# Refining an antibody Fv against a SnoaL-like domain-containing protein

The target is a SnoaL-like domain-containing protein: MSDAIRQWMEKYITAWTTNKPEDIRALFTEDAVYATRPYDPDAWRGHEQIVERWLTAADEPDEWTFEWSPLGSDGDLHFVQGRTTYLGDRPSYENLWVVRLGPAGRATAFTEWFMERKA

The starting Fv is: VH: QVQLQQSGSEMARPGASVKLPCKASGDPKVFRAIHWVKQRHGHGPEWIGNIMTYSDVINYAEKFKNKVTLTVDRSSRTVYMHLSRLTSEDSAVYYCTRLPKYTPDNYWGQGTSLTVSS VL: DILMTQTPLSLPVSLGDQASISCRSSQNLLDYRGNIFLEWYLQRPGQSPKLLIYKASNRASGVPDRFSGSGSGTDFTLKISRVEAEDLGIYYCFQGLYFPLTFGGGTKLEIK

Modelled complex:
């Protein structure tokens, strides 16, 4: 099993916990694309947009828990299944994260698929 | 009752600095990202910025970033807004608030009335 | 910066009237998960703002069902089916999606 995606996921959880711009930037190459759906016409491109959009959407670490496992890889392309549980009166999600890793273990592309969890 | 406690009134002279507290109740959902809002008499509210209470990440509206500094003391569950180089234009009511985002949780302090006069 | 334009600026009513307040944003307020980051607040004289509506159409806890919010994209409306004395004050719309977060200019609901 690839250590690269496990290390990237640990860095993602760190950034999600700290919300520090340097931790967010560490996940991505300078020209990376963060898509929140497949074929996203409004994807976030580059560190400046990614950090800005992340911070406006940011969660505090006491609001969520996250479980994940790798589903598979094809070269630099990695597939991760996740389960995000939010506390309070808000939706929780099942996730499929599609991550293309590039130089130094930073993502060149990240696509977040999500489905609202039903009771 | 009041989930975000603020001082009622503060007086200051031009050129001075002031530190406005916003103390959260013990309820965990209150002590999250705390936002600050300025409202001059006869005007609408204006967003100043926020501080994420666990990560210390701060966002400022551009017009306030050289006037305002936000800090947090987790042990006392208090956020502070520091205002510097005060002028009469800083005279206003300042609210701290927990804004709804993905949940309906919303709490407003009663506001601190700051008067800057010689 | 996102401009939030409210109309009318002043809305004189008699008690029991229906009231309607409009808010237009300079950008779409829909996030990627389908949340509409549009809120409505009432500020009574001498009080802090009070949340009425979040996510454009959801009533906050304890808000009477005579208040309703609607709209999507850039055009939003707050309606009060039967105005009561406690409803008088200044209403603000607010967007929470883009920094800096911004309020509308306000609509004063007052007795004519």
């Amino acid at each position: 099993m690839s250590d690269a995606i496990r290390q990237w996921m640990e860095k993602y959880i760190t950034a999600w916990t700290t919300n520090k711009p340097e931790d967010i930037r560490a996940l991505f190459t300078e020209d990376a694309v963060y898509a929140t759906r497949p074929y996203d016409p409004d994807a976030w491109r580059g560190h400046e947009q990614i950090v800005e959009r992340w911070l406006t959407a940011a969660d505090e670490p006491d609001e969520w828990t996250f479980e994940w496992s790798p589903l598979g890889s094809d070269g630099d392309l990695h597939f991760v299944q996740g389960r995000t549980t939010y506390l309070g009166d808000r939706p929780s999600y099942e996730n499929l994260w599609v991550v293309r890793l590039g130089p130094a273990g930073r993502a060149t592309a990240f696509t977040e698929w999500f489905m609202e969890r039903k009771a | 009752q009041v989930q975000l406690q603020q001082s009622g009134s503060e007086m200051a002279r031009p050129g001075a600095s002031v530190k406005l507290p916003c103390k959260a109740s013990g309820d965990p959902k209150v002590f999250r990202a705390i936002h600050w809002v300025k409202q001059r008499h006869g005007h609408g509210p204006e967003w100043i910025g926020n501080i994420m209470t666990y990560s210390d990440v701060i966002n400022y509206a551009e017009k306030f970033k050289n006037k305002v500094t936000l800090t947090v003391d987790r042990s006392s569950r208090t956020v502070y807004m520091h205002l510097s180089r005060l002028t009469s234009e800083d005279s206003a009511v300042y609210y701290c608030t927990r804004l709804p985002k993905y949940t309906p949780d919303n709490y407003w302090g009663q506001g601190t009335s700051l008067t800057v006069s010689s | 910066d996102i401009l939030m334009t409210q109309t009318p600026l002043s809305l004189p009513v008699s008690l029991g009237d229906q009231a309607s307040i409009s808010c237009r944003s300079s950008q779409n307020l829909l996030d990627y998960r389908g949340n509409i980051f549009l809120e409505w607040y009432l500020q009574r004289p001498g009080q802090s703002p009070k949340l009425l509506i979040y996510k454009a159409s959801n009533r906050a806890s304890g808000v009477p069902d005579r208040f309703s919010g609607s709209g999507s994209g850039t055009d939003f409306t707050l309606k009060i089916s039967r105005v009561e004395a406690e409803d008088l004050g200044i209403y603000y719309c607010f967007q929470g999606l883009y920094f800096p977060l911004t309020f509308g200019g306000g609509t004063k609901l007052e007795i004519k």

Each chain is numbered sequentially. All structures and binding effects described here are computed, not measured.

The site centres on target residues Glu52 to Glu63, where a helix runs into an acidic loop. The heavy chain faces this loop and the target's nearby Thr18 and Asn19. The light chain meets the helix and a patch of target strands carrying Tyr86, Tyr93, Glu112 and Phe114. Each step modifies the current lead, initially the starting Fv.

1. Heavy-chain Met52Arg is paired with light-chain Asp31Glu. The methionine, in CDR-H2, rests against target Asn19, Ala58 and Glu60, while the CDR-L1 aspartate has no lasting contact. The pair ranks better and becomes the current lead. Arg52 forms a salt bridge with target Glu60 and a hydrogen bond to the backbone of target Leu55, whereas Glu31 only grazes target Ala57. A positive charge beside the acidic loop is a plausible benefit, but neither substitution is tested alone.

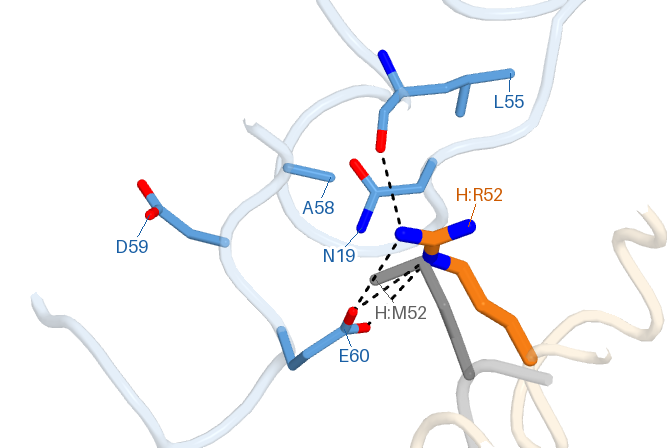
Heavy-chain Met52Arg is shown with the old side chain gray, the new one orange, and target Asn19, Leu55, Ala58 and Glu60 blue. Each close-up shows one of several predicted models, with close polar atoms joined by dashes; the discussion ignores those that don't recur across predictions.

2. Light-chain Tyr98Asp replaces a CDR-L3 ring that lies against target Arg53. The variant comes out behind in the prediction and is dropped. Asp98 makes a salt bridge with that arginine but also sits near target Glu52, so repulsion may outweigh the new attraction.

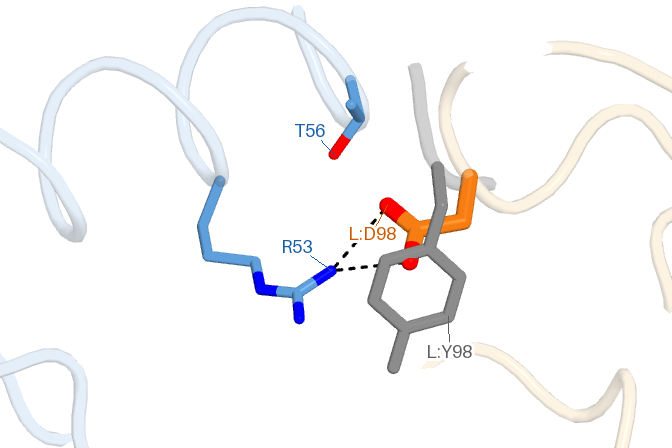
Light-chain Tyr98Asp is shown with target Arg53 and Thr56.

3. Heavy-chain Arg32Gly removes a CDR-H1 side chain that leans on target Glu60. It ranks worse, and the current lead stands. Gly32 makes no lasting contact, and heavy-chain Arg98 loses its salt bridge with target Glu63. New light-chain hydrogen bonds to target Asp89 apparently cannot make up for removing a long, positive side chain from beside the acidic loop.

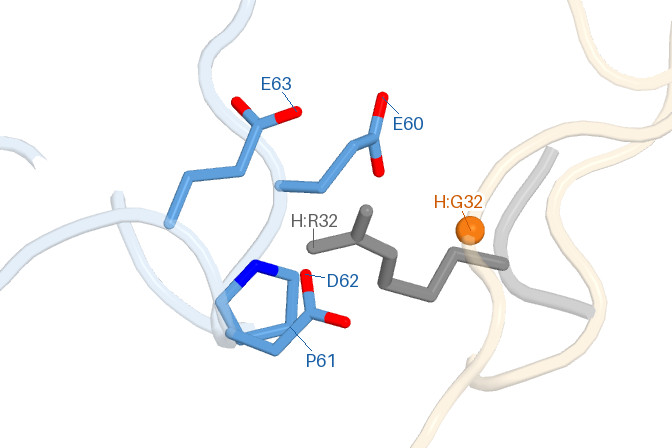
Heavy-chain Arg32Gly is shown with target Glu60 through Glu63.

4. Light-chain Leu97Asn/Phe99Leu alters CDR-L3, where the Leu97 backbone hydrogen-bonds to target Thr56 and Phe99 covers target Leu55 and Thr56. This variant underperforms badly in silico and is discarded. The Fv shifts, Asn97 only skims the helix, and Leu99 keeps Thr56 but loses Leu55. Poorer seating on the helix is a likely cause, though this step cannot separate the substitutions.

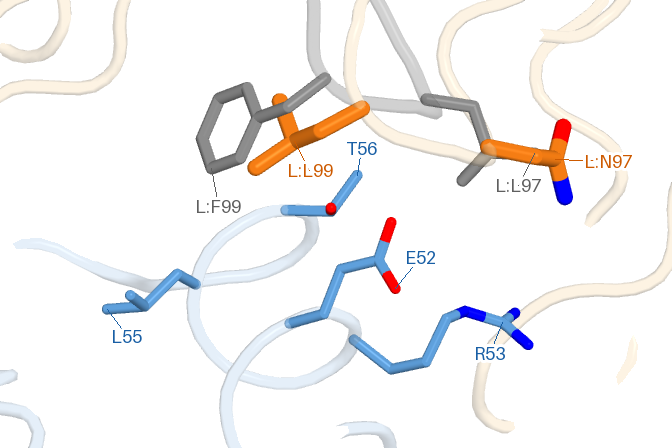
Light-chain Leu97Asn/Phe99Leu is shown with target Glu52, Arg53, Leu55 and Thr56.

5. Heavy-chain Ala33Asn enlarges a CDR-H1 residue that just reaches target Glu60. It comes out ahead in the prediction and is kept. Asn33 also makes only glancing contact, while Glu60 trades its salt bridge with heavy-chain Arg52 for one with heavy-chain Arg98. An amide could suit this polar spot, but the contacts do not clearly explain the gain.

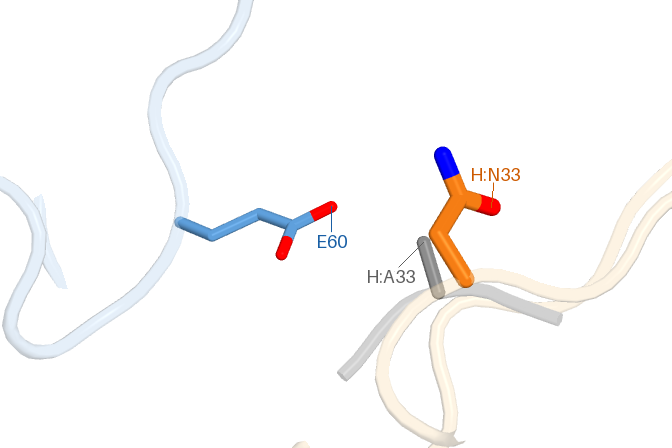
Heavy-chain Ala33Asn is shown with target Glu60.

6. Heavy-chain Arg52Tyr replaces the arginine that hydrogen-bonds to the backbone of target Leu55. The result ranks worse, so arginine stays. Tyrosine preserves that bond, although heavy-chain Ser55 loses its packing against target Thr18. The bond alone seems insufficient, and positive charge near the acidic loop probably matters too.

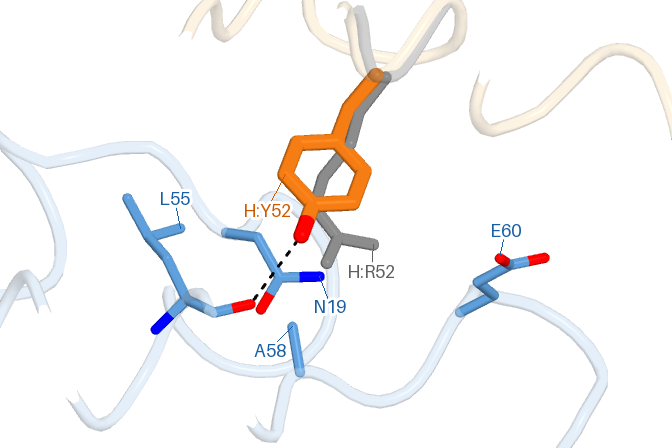
Heavy-chain Arg52Tyr is shown with target Asn19, Leu55, Ala58 and Glu60.

7. Light-chain Arg33Tyr changes a CDR-L1 residue with varied target partners: hydrogen bonds to Tyr86 and the Ala57 backbone, a salt bridge with Asp59, contact with Tyr93, and the like-charged Arg90 nearby. The ranking is essentially unchanged, and arginine is retained. Tyr33 keeps the Tyr86 bond and nestles among target Tyr86, Tyr93 and Phe114. Aromatic packing and relief of repulsion may balance the lost polar contacts.

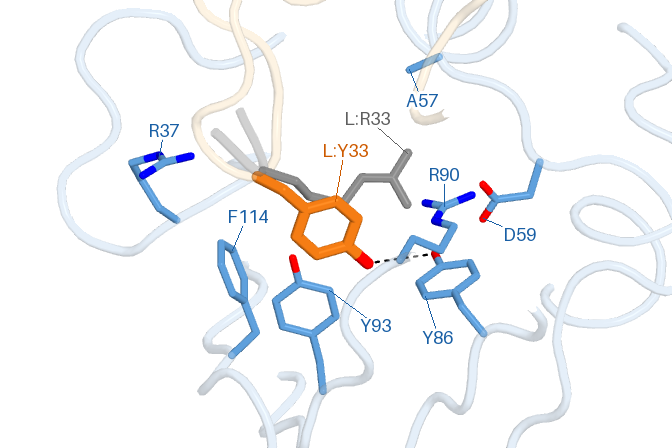
Light-chain Arg33Tyr is shown with target Asp59, Tyr86, Arg90, Tyr93 and Phe114.

8. Heavy-chain Ser55Glu is combined with light-chain Tyr98Glu. The CDR-H2 serine hydrogen-bonds to the backbone of target Thr18 and touches target Lys20, while the tyrosine lies against target Arg53. The pair falls far behind in the prediction and is dropped. Glu55 still touches Thr18 but loses the bond, and Glu98 merely brushes target Thr56. Added negative charge probably suits this acidic site poorly, although each substitution's share is unknown.

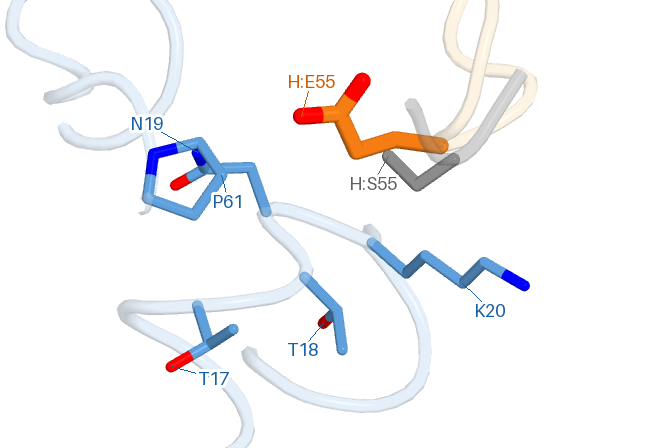
Heavy-chain Ser55Glu is shown with target Thr17 through Lys20 and Pro61.

9. Heavy-chain Tyr54Val shortens a CDR-H2 residue that hydrogen-bonds to target Asn19 and sits on target Pro61. It ranks far worse, leaving the current lead in place. Valine has no persistent contact, and heavy-chain Arg32 and Arg52 lose their hydrogen bonds to the target backbone. The tyrosine's reach may therefore steady its neighbours as well as bridge the two target loops.

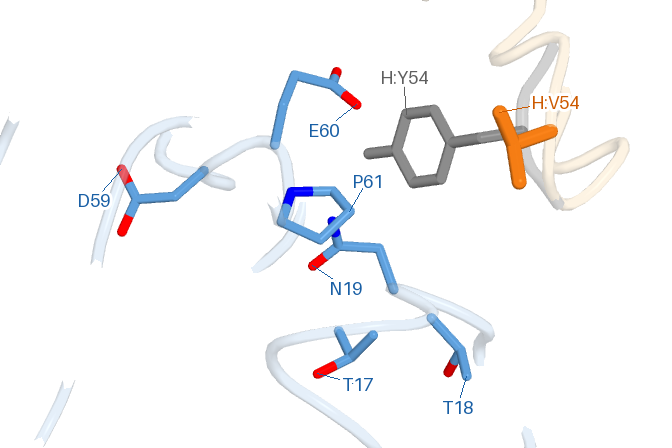
Heavy-chain Tyr54Val is shown with target Thr18, Asn19, Glu60 and Pro61.

10. Light-chain Leu97Asp changes the CDR-L3 residue whose backbone hydrogen-bonds to target Thr56. It outperforms the current lead in silico and replaces it. Asp97 keeps that bond and adds both a backbone hydrogen bond and a salt bridge to target Arg53. Unlike the aspartate of step 2, it shows no close approach to target Glu52, which may explain why the charge helps here.

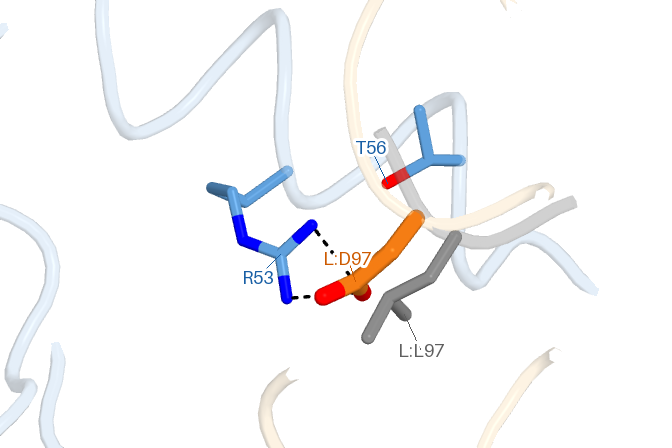
Light-chain Leu97Asp is shown with target Arg53 and Thr56.

11. Light-chain Arg33Ile replaces an arginine that now hydrogen-bonds to target Tyr86, pairs with target Glu112 and lies across target Tyr93 and Phe114. The designs come out about level, so arginine remains. Isoleucine keeps only the contacts with Tyr93 and Phe114, suggesting that nonpolar coverage of these rings supplies much of this position's value.

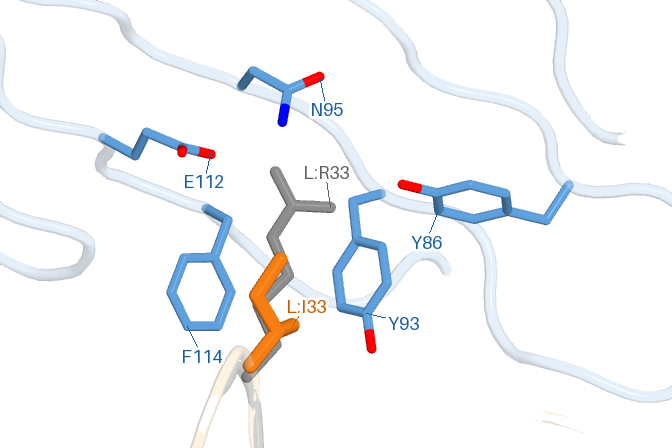
Light-chain Arg33Ile is shown with target Tyr86, Tyr93, Glu112 and Phe114.

12. Heavy-chain Asn33Gly/Arg52Pro alters residues that both engage target Glu60 in the current lead, Asn33 by a hydrogen bond and Arg52 by a salt bridge. The arginine also bonds to the backbone of target Leu55. The variant ranks far worse and is set aside. Gly33 bonds to Glu60 through its backbone and Pro52 touches it, but the salt bridge and Leu55 bond disappear, as do neighbouring bonds to target Thr18 and Asn19. Lost charge and altered loop geometry could both contribute.

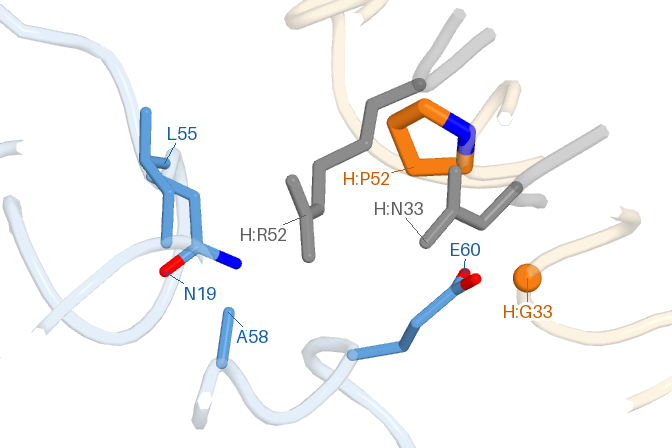
Heavy-chain Asn33Gly/Arg52Pro is shown with target Asn19, Leu55, Ala58 and Glu60.

13. Light-chain Phe99Leu is now made alone. The phenylalanine spans target Glu52, Leu55 and Thr56, and its backbone hydrogen-bonds to Glu52. By a wide margin, the variant underperforms in silico and is not kept. Leu99 scarcely reaches Glu52, and heavy-chain Tyr54 and Ser55 also lose contacts. The broad ring appears to seat the whole Fv, and its loss could account for much of the result in step 4.

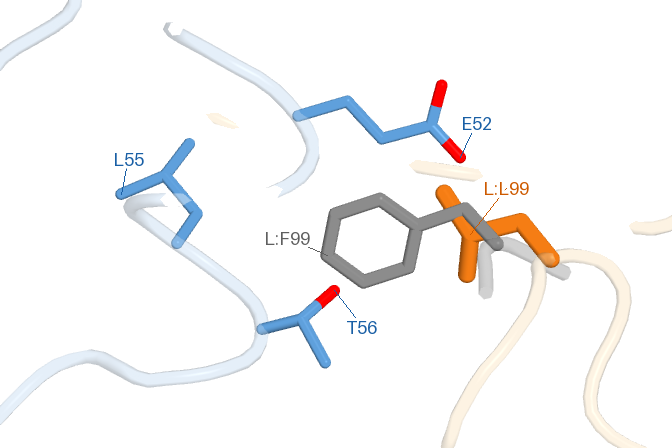
Light-chain Phe99Leu is shown with target Glu52, Leu55 and Thr56.

14. Light-chain Arg33Asp/Tyr98Trp changes the arginine that contacts target Tyr86, Tyr93, Glu112 and Phe114, and the tyrosine beside target Arg53. It ranks far worse and is discarded. The Fv cannot be placed reliably, so no new contacts can be read. Aspartate might be repelled by Glu112, or tryptophan might crowd the helix, but both ideas are conjecture.

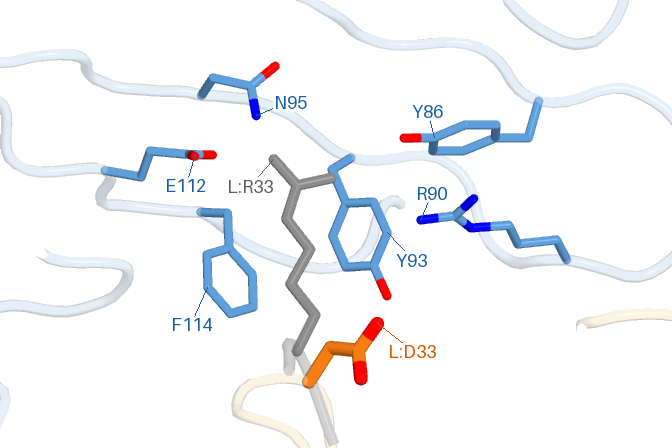
Light-chain Arg33Asp is shown with target Tyr86, Tyr93, Glu112 and Phe114.

15. Light-chain Tyr98Gln swaps the ring against target Arg53 for a neutral amide. The prediction is roughly a tie, and tyrosine stays. Gln98 only brushes target Glu52, Arg53 and Thr56. The ring thus seems dispensable in the current lead, which fits charge being the problem in step 2.

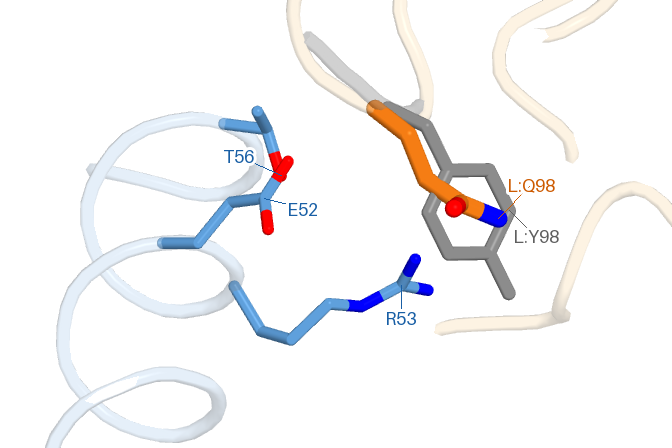
Light-chain Tyr98Gln is shown with target Glu52, Arg53 and Thr56.

The best design overall comes from step 10 and ranks far better than the start, with a confidently predicted interface. It carries heavy-chain Ala33Asn/Met52Arg and light-chain Asp31Glu/Leu97Asp.

Its sequence is: VH: QVQLQQSGSEMARPGASVKLPCKASGDPKVFRNIHWVKQRHGHGPEWIGNIRTYSDVINYAEKFKNKVTLTVDRSSRTVYMHLSRLTSEDSAVYYCTRLPKYTPDNYWGQGTSLTVSS VL: DILMTQTPLSLPVSLGDQASISCRSSQNLLEYRGNIFLEWYLQRPGQSPKLLIYKASNRASGVPDRFSGSGSGTDFTLKISRVEAEDLGIYYCFQGDYFPLTFGGGTKLEIK

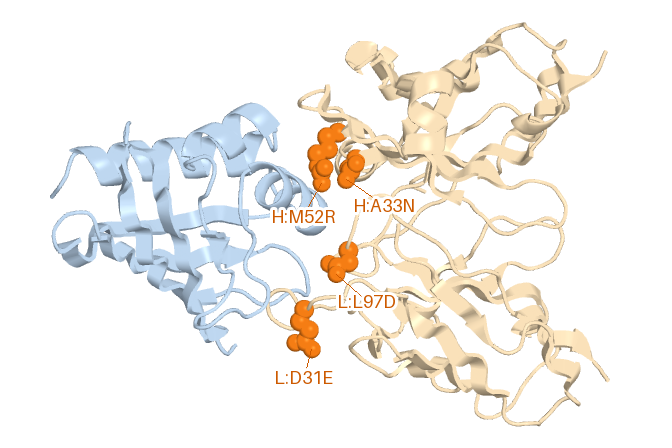
The final complex is shown with the target pale blue, the Fv pale orange, and side chains that differ from the start as orange spheres.

On the heavy chain, the predictions favor positive charge and hydrogen-bond donors facing the target's acidic loop: arginine at 32 and 52, and asparagine at 33. They also favor tyrosine at 54 to span target Asn19 and Pro61 and, less certainly, a small polar residue at 55.

On the light chain, they favor aspartate at 97 to pair with target Arg53 and phenylalanine at 99 against the helix. Position 33 accepts arginine, tyrosine or isoleucine, all of which reach target Tyr93 and Phe114, and position 98 accepts tyrosine or glutamine.

The predictions disfavor shrinking heavy-chain Arg32, heavy-chain Tyr54 or light-chain Phe99, removing the charge at heavy-chain 52, and placing an acid at light-chain 98. Acids at heavy-chain 55 and light-chain 33 are also suspect, though each appears only alongside another substitution.